Nanobody substitutions against a bacterial DUF3052 family protein

The target was a bacterial DUF3052 family protein, with this sequence: MAAAGYSLTPLAKKLGLKPGFLVKFINPPDYYWTLFTNIPDDLISENDTSVKKNFIHCFFTAAKDLFENLPHIRQELLEDGMIWVSWYKSSSGIKTDITEDVVRDFALKIGLVDIKVCAIDEKWSGLKLVIPVKDRLKKL

The starting nanobody, numbered sequentially along its chain, was: EVQLVESGGGLVQAGGSLGLSCSASGLKFNLYKMGWYRQAPGKQREFVARISQSGRTKYADTVKGRFTISRDNAKNTVYLQMNSLKPEDTAVYYCSSNLMGLFEYWGQGTLVTVSS

This is the structural model for those sequences.
Amino acid sequence: MAAAGYSLTPLAKKLGLKPGFLVKFINPPDYYWTLFTNIPDDLISENDTSVKKNFIHCFFTAAKDLFENLPHIRQELLEDGMIWVSWYKSSSGIKTDITEDVVRDFALKIGLVDIKVCAIDEKWSGLKLVIPVKDRLKKL
Amino acid sequence: EVQLVESGGGLVQAGGSLGLSCSASGLKFNLYKMGWYRQAPGKQREFVARISQSGRTKYADTVKGRFTISRDNAKNTVYLQMNSLKPEDTAVYYCSSNLMGLFEYWGQGTLVTVSS
């Protein structure tokens, strides 16, 4: 069996998961955890909306749901945190009105900027969003 | 279905040694923090040791220096080597697994009896 491609970058590394992160996962596919070969130590899932997170990964299948929910998700984000928004790739054969441009354009309207895009798996794309440095509150 | 199965319990004299193992199935083992807890008759379950996904360990003060937790991700197994055993180590020992607080699983336990 020949290796096509030399190594797959582990998904936790692609997503930027780091030890000690408070994390939240919104509507992940049932198989989400099977996509990981490892994860960093001390990740803690935090669902309380009043607690700000380092890392949020949310999955949407319809643009209306993205538009209704992403602003609230932004409010749960630490100033230096990241949101990954995932949608179905066109190549998946699954119909959706979400594209990378739809995500990017809406994110910009609500004060998020895109950093990079990557495949999550064969069906899902992800776009990394952050609060622009200029908009971050000063920490003491 | 997730199963954690402890083994290696038994009767041992004070000052002796005993190795416990916990075999895990139905989960992606390397993603889980693994641990050992124990419960003596009439007492509350107490923490003994845990080992993170990357192999970092923590021990209860009462066992530090005598017990060693380790894991073998290729065998989906976590171990507890118990040395210099004391009668107060007598308990049912439980294996645990935890993924970020989202998923937590427990074994049925294995009895360790330390005679004086």
């Amino acid at each position: 069996m020949a290796a096509a491609g030399y190594s797959l970058t582990p998904l936790a590394k692609k997503l930027g998961l780091k030890p000690g992160f408070l994390v939240k996962f919104i509507n992940p596919p049932d198989y989400y955890w099977t996509l990981f070969t490892n994860i960093p130590d001390d990740l803690i899932s935090e669902n309380d909306t009043s607690v700000k997170k380092n890392f949020i990964h949310c999955f949407f299948t319809a643009a209306k749901d993205l538009f209704e929910n992403l602003p609230h998700i932004r409010q749960e984000l630490l100033e230096d945190g990241m949101i990954w928004v995932s949608w179905y790739k066109s190549s998946s054969g699954i119909k959706t009105d979400i594209t990378e441009d739809v995500v990017r354009d809406f994110a910009l309207k609500i004060g998020l900027v895109d950093i990079k895009v990557c495949a999550i798996d064969e069906k899902w794309s992800g776009l990394k969003l952050v609060i622009p440095v200029k908009d971050r509150l000063k920490k003491l | 279905e997730v199963q954690l199965v402890e083994s290696g319990g038994g009767l041992v004299q004070a000052g002796g040694s005993l190795g416990l193992s916990c075999s895990a199935s139905g989960l992606k083992f390397n993603l889980y923090k693994m641990g050992w807890y124990r419960q003596a008759p009439g007492k509350q379950r107490e923490f003994v040791a845990r080992i993170s996904q990357s192999g970092r360990t923590k021990y209860a003060d009462t066992v530090k220096g005598r017990f060693t937790i380790s894991r073998d991700n290729a065998k989906n197994t976590v171990y507890l080597q118990m040395n210099s055993l004391k009668p107060e180590d007598t308990a049912v020992y439980y294996c645990s697994s935890n993924l970020m607080g989202l998923f937590e699983y427990w074994g049925q336990g294995t009895l360790v009896t330390v005679s004086s």

All structures here are models, and the effects on binding are computed estimates that have not been tested by experiment.

The first round combined S54A+L99F, and predicted affinity fell sharply. In CDR2, Ser54 had hydrogen-bonded to the target's Asp41 through both backbone and side chain, and alanine kept only the backbone bond. In CDR3, Phe99 retained leucine's contact with the target's Trp33 and also reached Ile39, but the binding pose shifted. Either the missing hydroxyl or the bulky ring could have been responsible. The starting design remained the parent.

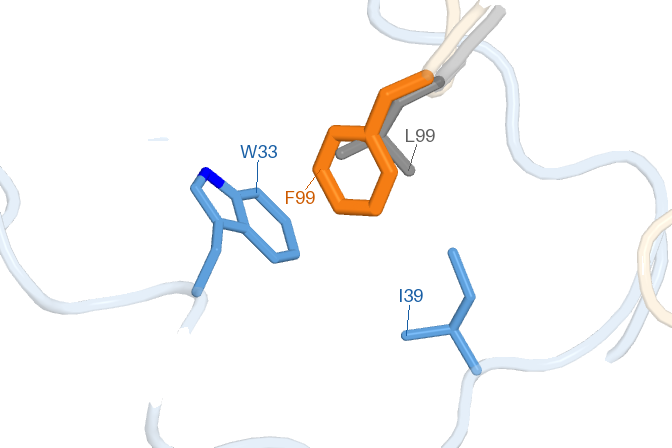
L99F beside the target's Trp33 and Ile39, with the old side chain in gray, the new one in orange and target residues in blue. Here and below, any dashes link polar atoms that lie close in one sampled model; a bond that most other predictions lack is treated as absent in the text.

Next came S52F+L102M, which was predicted to be beneficial. At CDR2 position 52, a hydrogen bond from serine to the target's Asp41 gave way to packing by phenylalanine against the same residue. In CDR3, Met102 preserved leucine's contacts with the target's Trp33 and Ser45 and extended to Phe25, on a strand. Both changes plausibly buried more surface, although their contributions could not be separated. Both were carried into the new parent.

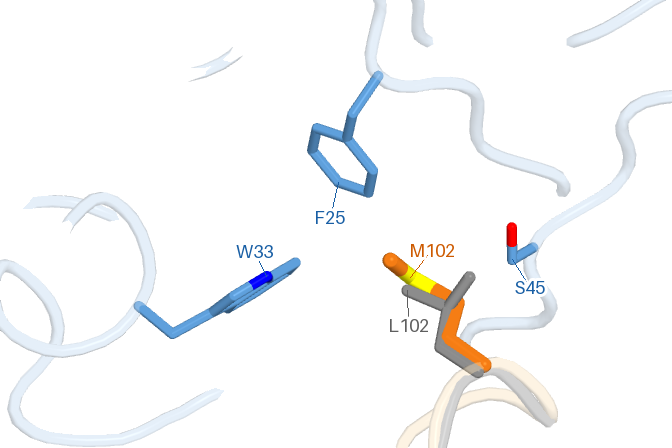
L102M with Phe25, Trp33 and Ser45 of the target.

F52I caused a large drop in predicted affinity. Phe52 had rested against the target's Asp41, whereas the isoleucine variant could not be docked with confidence. Since serine had also supported a pose, hydrophobicity alone seemed a poor guide here, and isoleucine's branching near the backbone may have been hard to accommodate. Phe52 was retained.

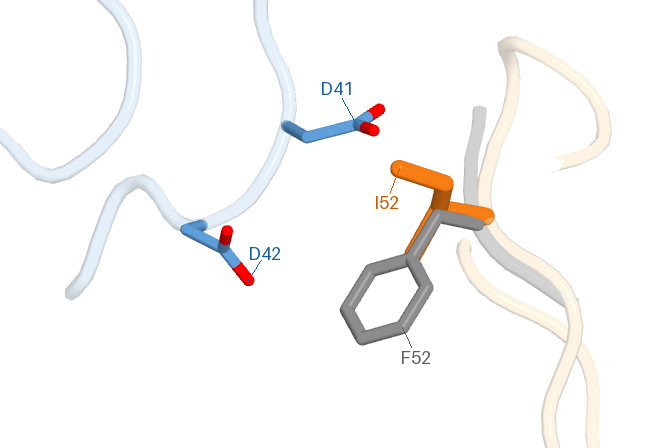
F52I laid onto the parent's pose, near the target's Asp41 and Asp42.

With L99M, predicted affinity rose. Leucine at this CDR3 position had touched the target's helical Trp33, and methionine reached Ile39 in the following loop as well. Phenylalanine had made the same contacts in the first round, though alongside S54A and in a shifted pose. A slender, flexible chain may have bridged these hydrophobic residues more easily than a rigid ring. Met99 became part of the parent.

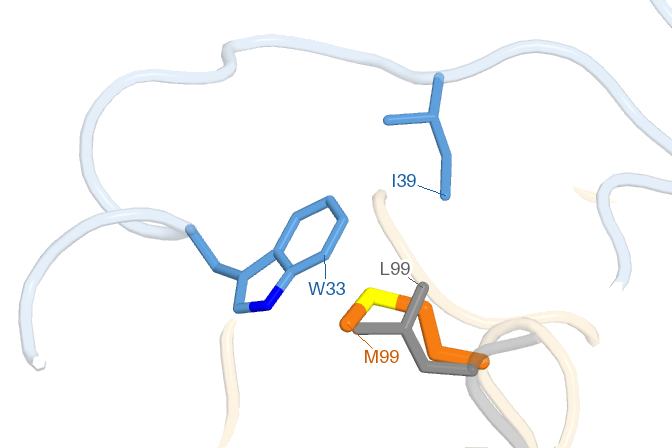
L99M with the target's Trp33 and Ile39.

The CDR1 substitution L31D was predicted to be strongly deleterious. In the parent, Leu31 lay against the target's loop residues Phe36, Asn38 and Ile39, and with aspartate no reliable pose emerged. A carboxylate is costly to strip of water, and this largely nonpolar patch probably offered it little in return. The substitution was discarded.

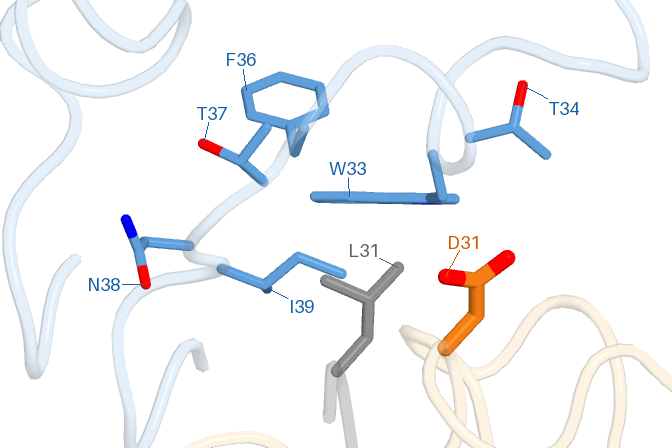
L31D beside Trp33, Thr34 and the Phe36 to Ile39 stretch of the target.

F52Y left predicted affinity essentially unchanged. Tyrosine leaned on the target's Asp41 as phenylalanine had, and its hydroxyl added no hydrogen bond to the target. Taken with the isoleucine result, this suggested that the flat ring mattered more than the polarity of its tip. The parent kept Phe52.

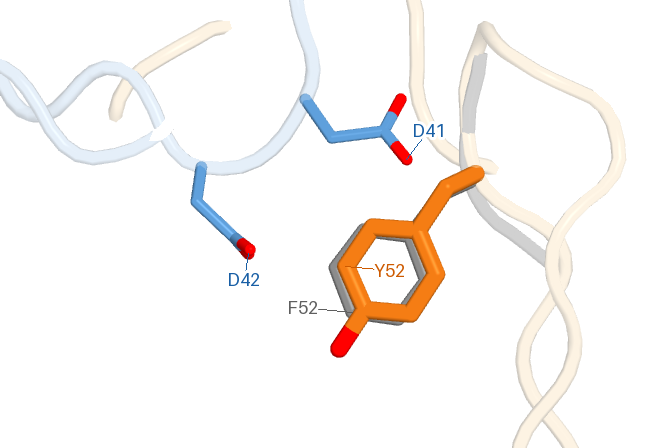
F52Y with the target's Asp41 and Asp42.

Predicted affinity fell steeply with F103V. The CDR3 residue Phe103 had packed against the target's Trp33, but valine made no lasting contact. Nearby, the binder's Met100 lost the target's Ile39 and Met102 lost Phe25, while Phe52 picked up Asp42. The ring therefore appeared to help seat the rest of CDR3 in addition to covering Trp33, and it stayed in the parent.

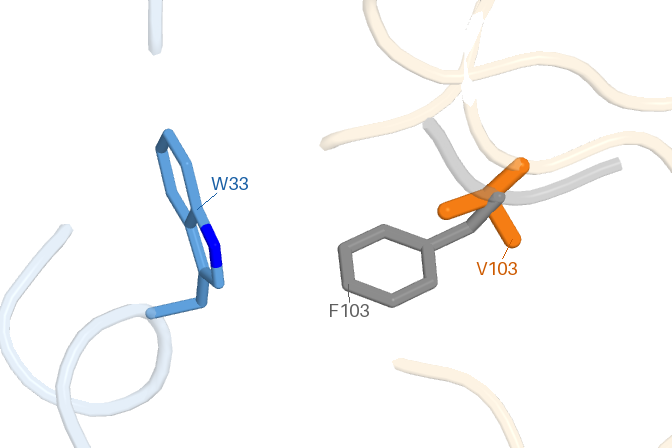
F103V and the target's Trp33.

The CDR1 pair N30F+L31M also lowered predicted affinity substantially. Asn30 had hydrogen-bonded to the backbone of the target's Thr37, and phenylalanine replaced that bond with packing along Phe36, Thr37 and Asn38. Met31 held on to the target's Ile39 but exchanged Phe36 and Asn38 for Trp33. The binder's Lys28 lost its bond to the Phe36 backbone, and Met100 and Met102 again lost Ile39 and Phe25, respectively. New contacts, including Lys28 with the target's Thr34 and Phe52 with Asp42, apparently did not compensate. Neither substitution could be blamed alone, and neither was kept.

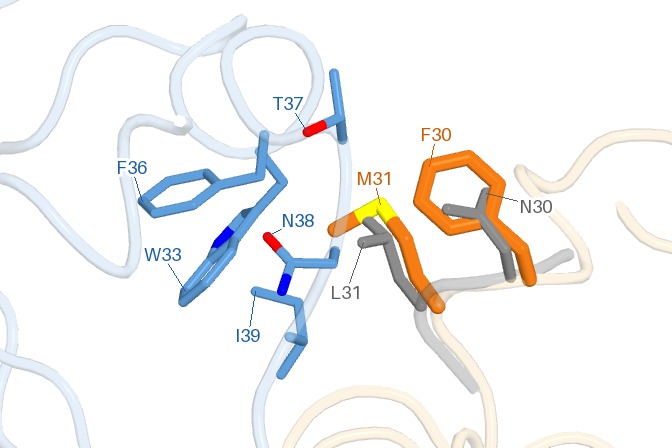
N30F+L31M with the target's Trp33, Phe36, Thr37, Asn38 and Ile39.

M100Y, in CDR3, was predicted to be highly deleterious. Met100 had nestled among the target's Phe25, Trp33, Ile39, Leu43 and Ile44, with a backbone-to-backbone hydrogen bond to Ser45. Tyrosine still met Phe25, Trp33 and Leu43 and now packed against Val23 and Ser45, but it gave up Ile39, Ile44 and the backbone bond. The binder's Met102 also came away from Phe25. The ring was probably too broad and rigid to fill this hydrophobic site while leaving the backbones paired, and Met100 was retained.

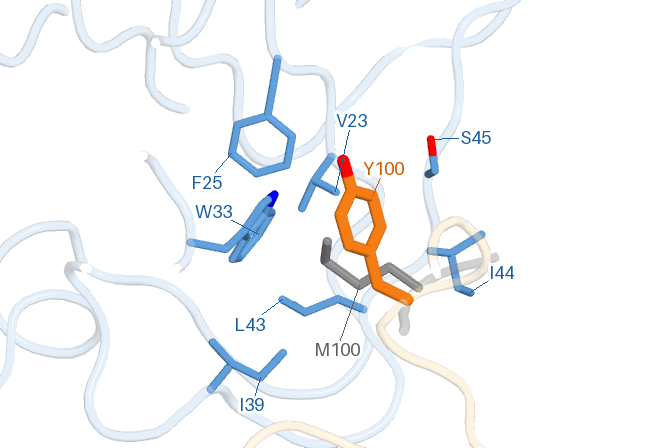
M100Y among the target's Val23, Phe25, Trp33, Ile39, Leu43, Ile44 and Ser45.

M100S brought a large fall in predicted affinity. Serine maintained the backbone bond to the target's Ser45, but of methionine's packing partners only Leu43 remained, and the binder's Leu31 slipped off Phe36. The backbone bond was evidently not enough when the hydrophobic site was left mostly empty. The parent was unchanged.

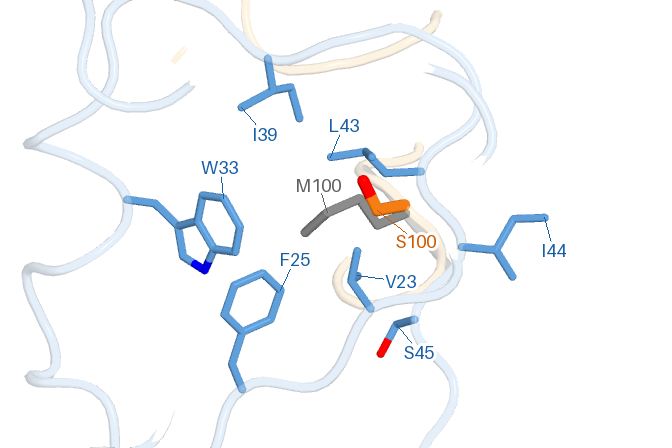
M100S with the same target residues, including Phe25, Trp33, Leu43 and Ser45.

For S54M, the prediction was a marked loss of affinity. Methionine kept the backbone hydrogen bond to the target's Asp41, but its side chain merely lay against the residue that serine's hydroxyl had bonded. This single substitution pointed to the value of a small hydrogen-bond donor beside the carboxylate, and was consistent with S54A having contributed to the first round's loss. Ser54 stayed.

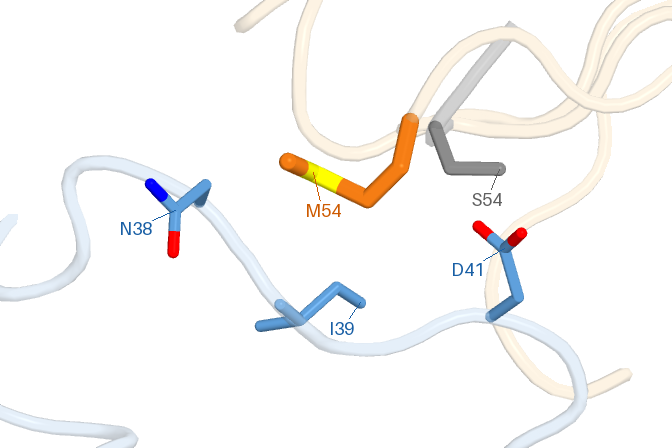
S54M near the target's Asn38, Ile39 and Asp41.

L31E was predicted to be severely deleterious. In place of leucine's fit against the target's Phe36, Asn38 and Ile39, the model gave no dependable binding arrangement. Glutamate's extra length did not rescue what aspartate had lost, which implicated the negative charge or the missing nonpolar surface more than reach. Leu31 was kept.

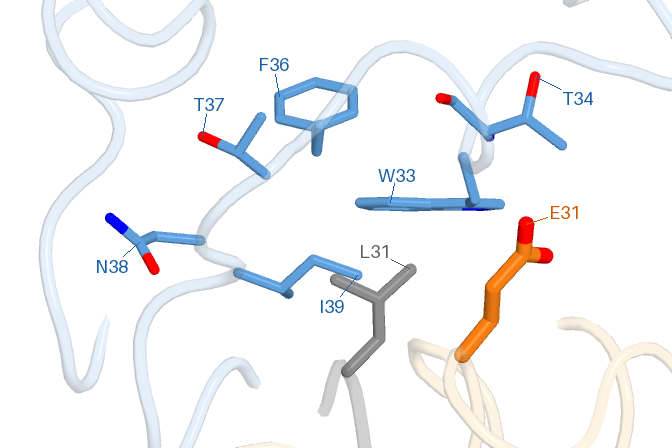
L31E beside Trp33, Thr34 and the Phe36 to Ile39 stretch of the target.

Under R56H+F103W, predicted affinity dropped considerably. In the parent, Arg56 of CDR2 formed salt bridges with the target's Asp41 and Asp42, while the shorter, mostly neutral histidine only grazed Asp41. Trp103, although larger than phenylalanine, made only marginal contact with the target's Trp33. The binder's Leu31, Met100 and Met102 also lost Phe36, Ile39 and Phe25, respectively. Both the acidic and the hydrophobic parts of the site were less well engaged, so the cost could not be assigned to one substitution. The pair was dropped.

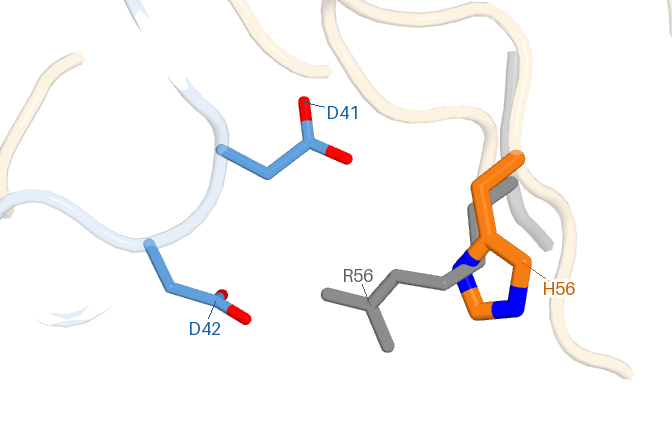
R56H with the target's Asp41 and Asp42.

K28I+S54R was likewise predicted to be strongly deleterious. Lys28 in CDR1 had hydrogen-bonded to the target's backbone at Thr34 and Phe36, and isoleucine, which has no side-chain donor, packed against Trp33 and Thr34 instead. Arg54 retained the backbone bond to the target's Asp41 but formed no salt bridge, despite its complementary charge. Each position had traded hydrogen bonding for packing, and either trade may have been costly. Neither was carried forward.

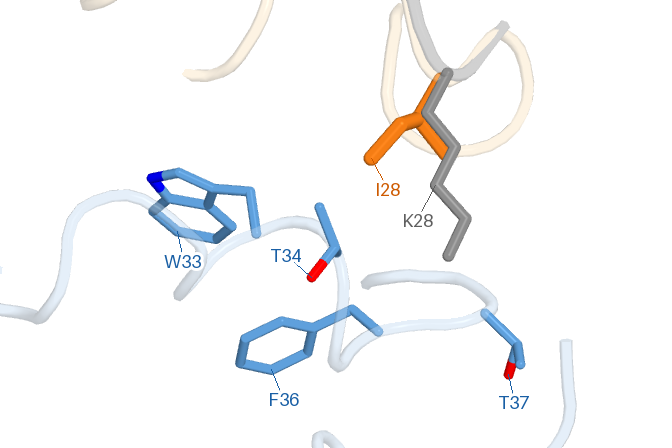
K28I with the target's Trp33, Thr34, Phe36 and Thr37.

M100Y+F103W produced a large fall in predicted affinity. Met100 had filled the target's hydrophobic site and Phe103 had covered Trp33, but with both enlarged the nanobody could not be placed confidently. Tyr100 had already been unfavorable alone, so this round said little about Trp103 itself beyond its failure to compensate. The parent stood.

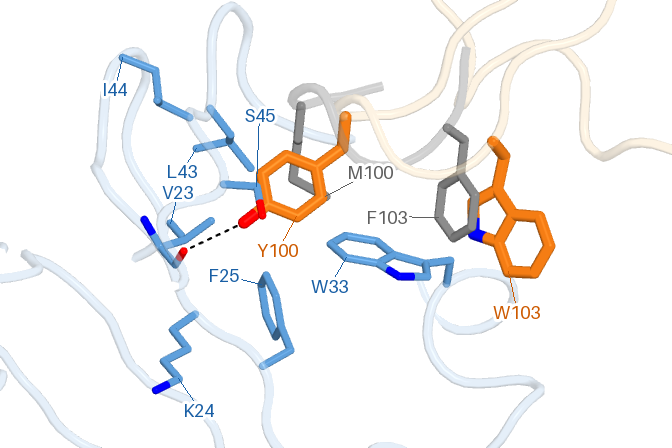
M100Y+F103W with target residues including Phe25, Trp33, Leu43, Ile44 and Ser45.

The best design carried S52F+L99M+L102M. It had a confidently modeled interface and a predicted affinity far above that of the starting nanobody. Its sequence was: EVQLVESGGGLVQAGGSLGLSCSASGLKFNLYKMGWYRQAPGKQREFVARIFQSGRTKYADTVKGRFTISRDNAKNTVYLQMNSLKPEDTAVYYCSSNMMGMFEYWGQGTLVTVSS

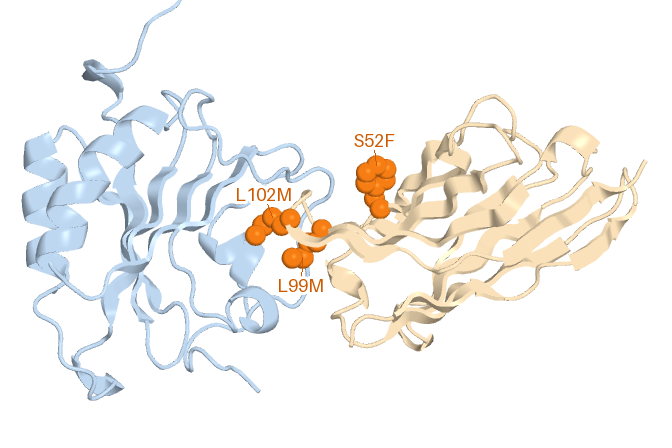
The final complex, with the target in pale blue, the binder in pale orange and side chains that differ from the start as orange spheres.

Overall, the predictions favored flexible hydrophobic side chains on the target's surface around Phe25, Trp33, Ile39 and Leu43. That meant methionine at binder positions 99 and 100, with the backbone of 100 bonded to the target's Ser45, and Phe103 against Trp33. Met102 fitted the pattern, although it was introduced only together with Phe52. In CDR1, the preferred arrangement was Leu31 on the nonpolar part of the target's loop, with Lys28 and Asn30 bonding to the target's backbone. At the target's Asp41 and Asp42, it was phenylalanine or tyrosine at binder position 52, the hydroxyl of Ser54 and the positive charge of Arg56. The support for Lys28, Asn30 and Arg56 came only from their contacts and from paired substitutions. The predictions argued against acidic residues at 31, isoleucine at 52, a bulky ring or a small polar residue at 100, shrinking Phe103, and exchanging the hydrogen bond of Ser54 for extra packing.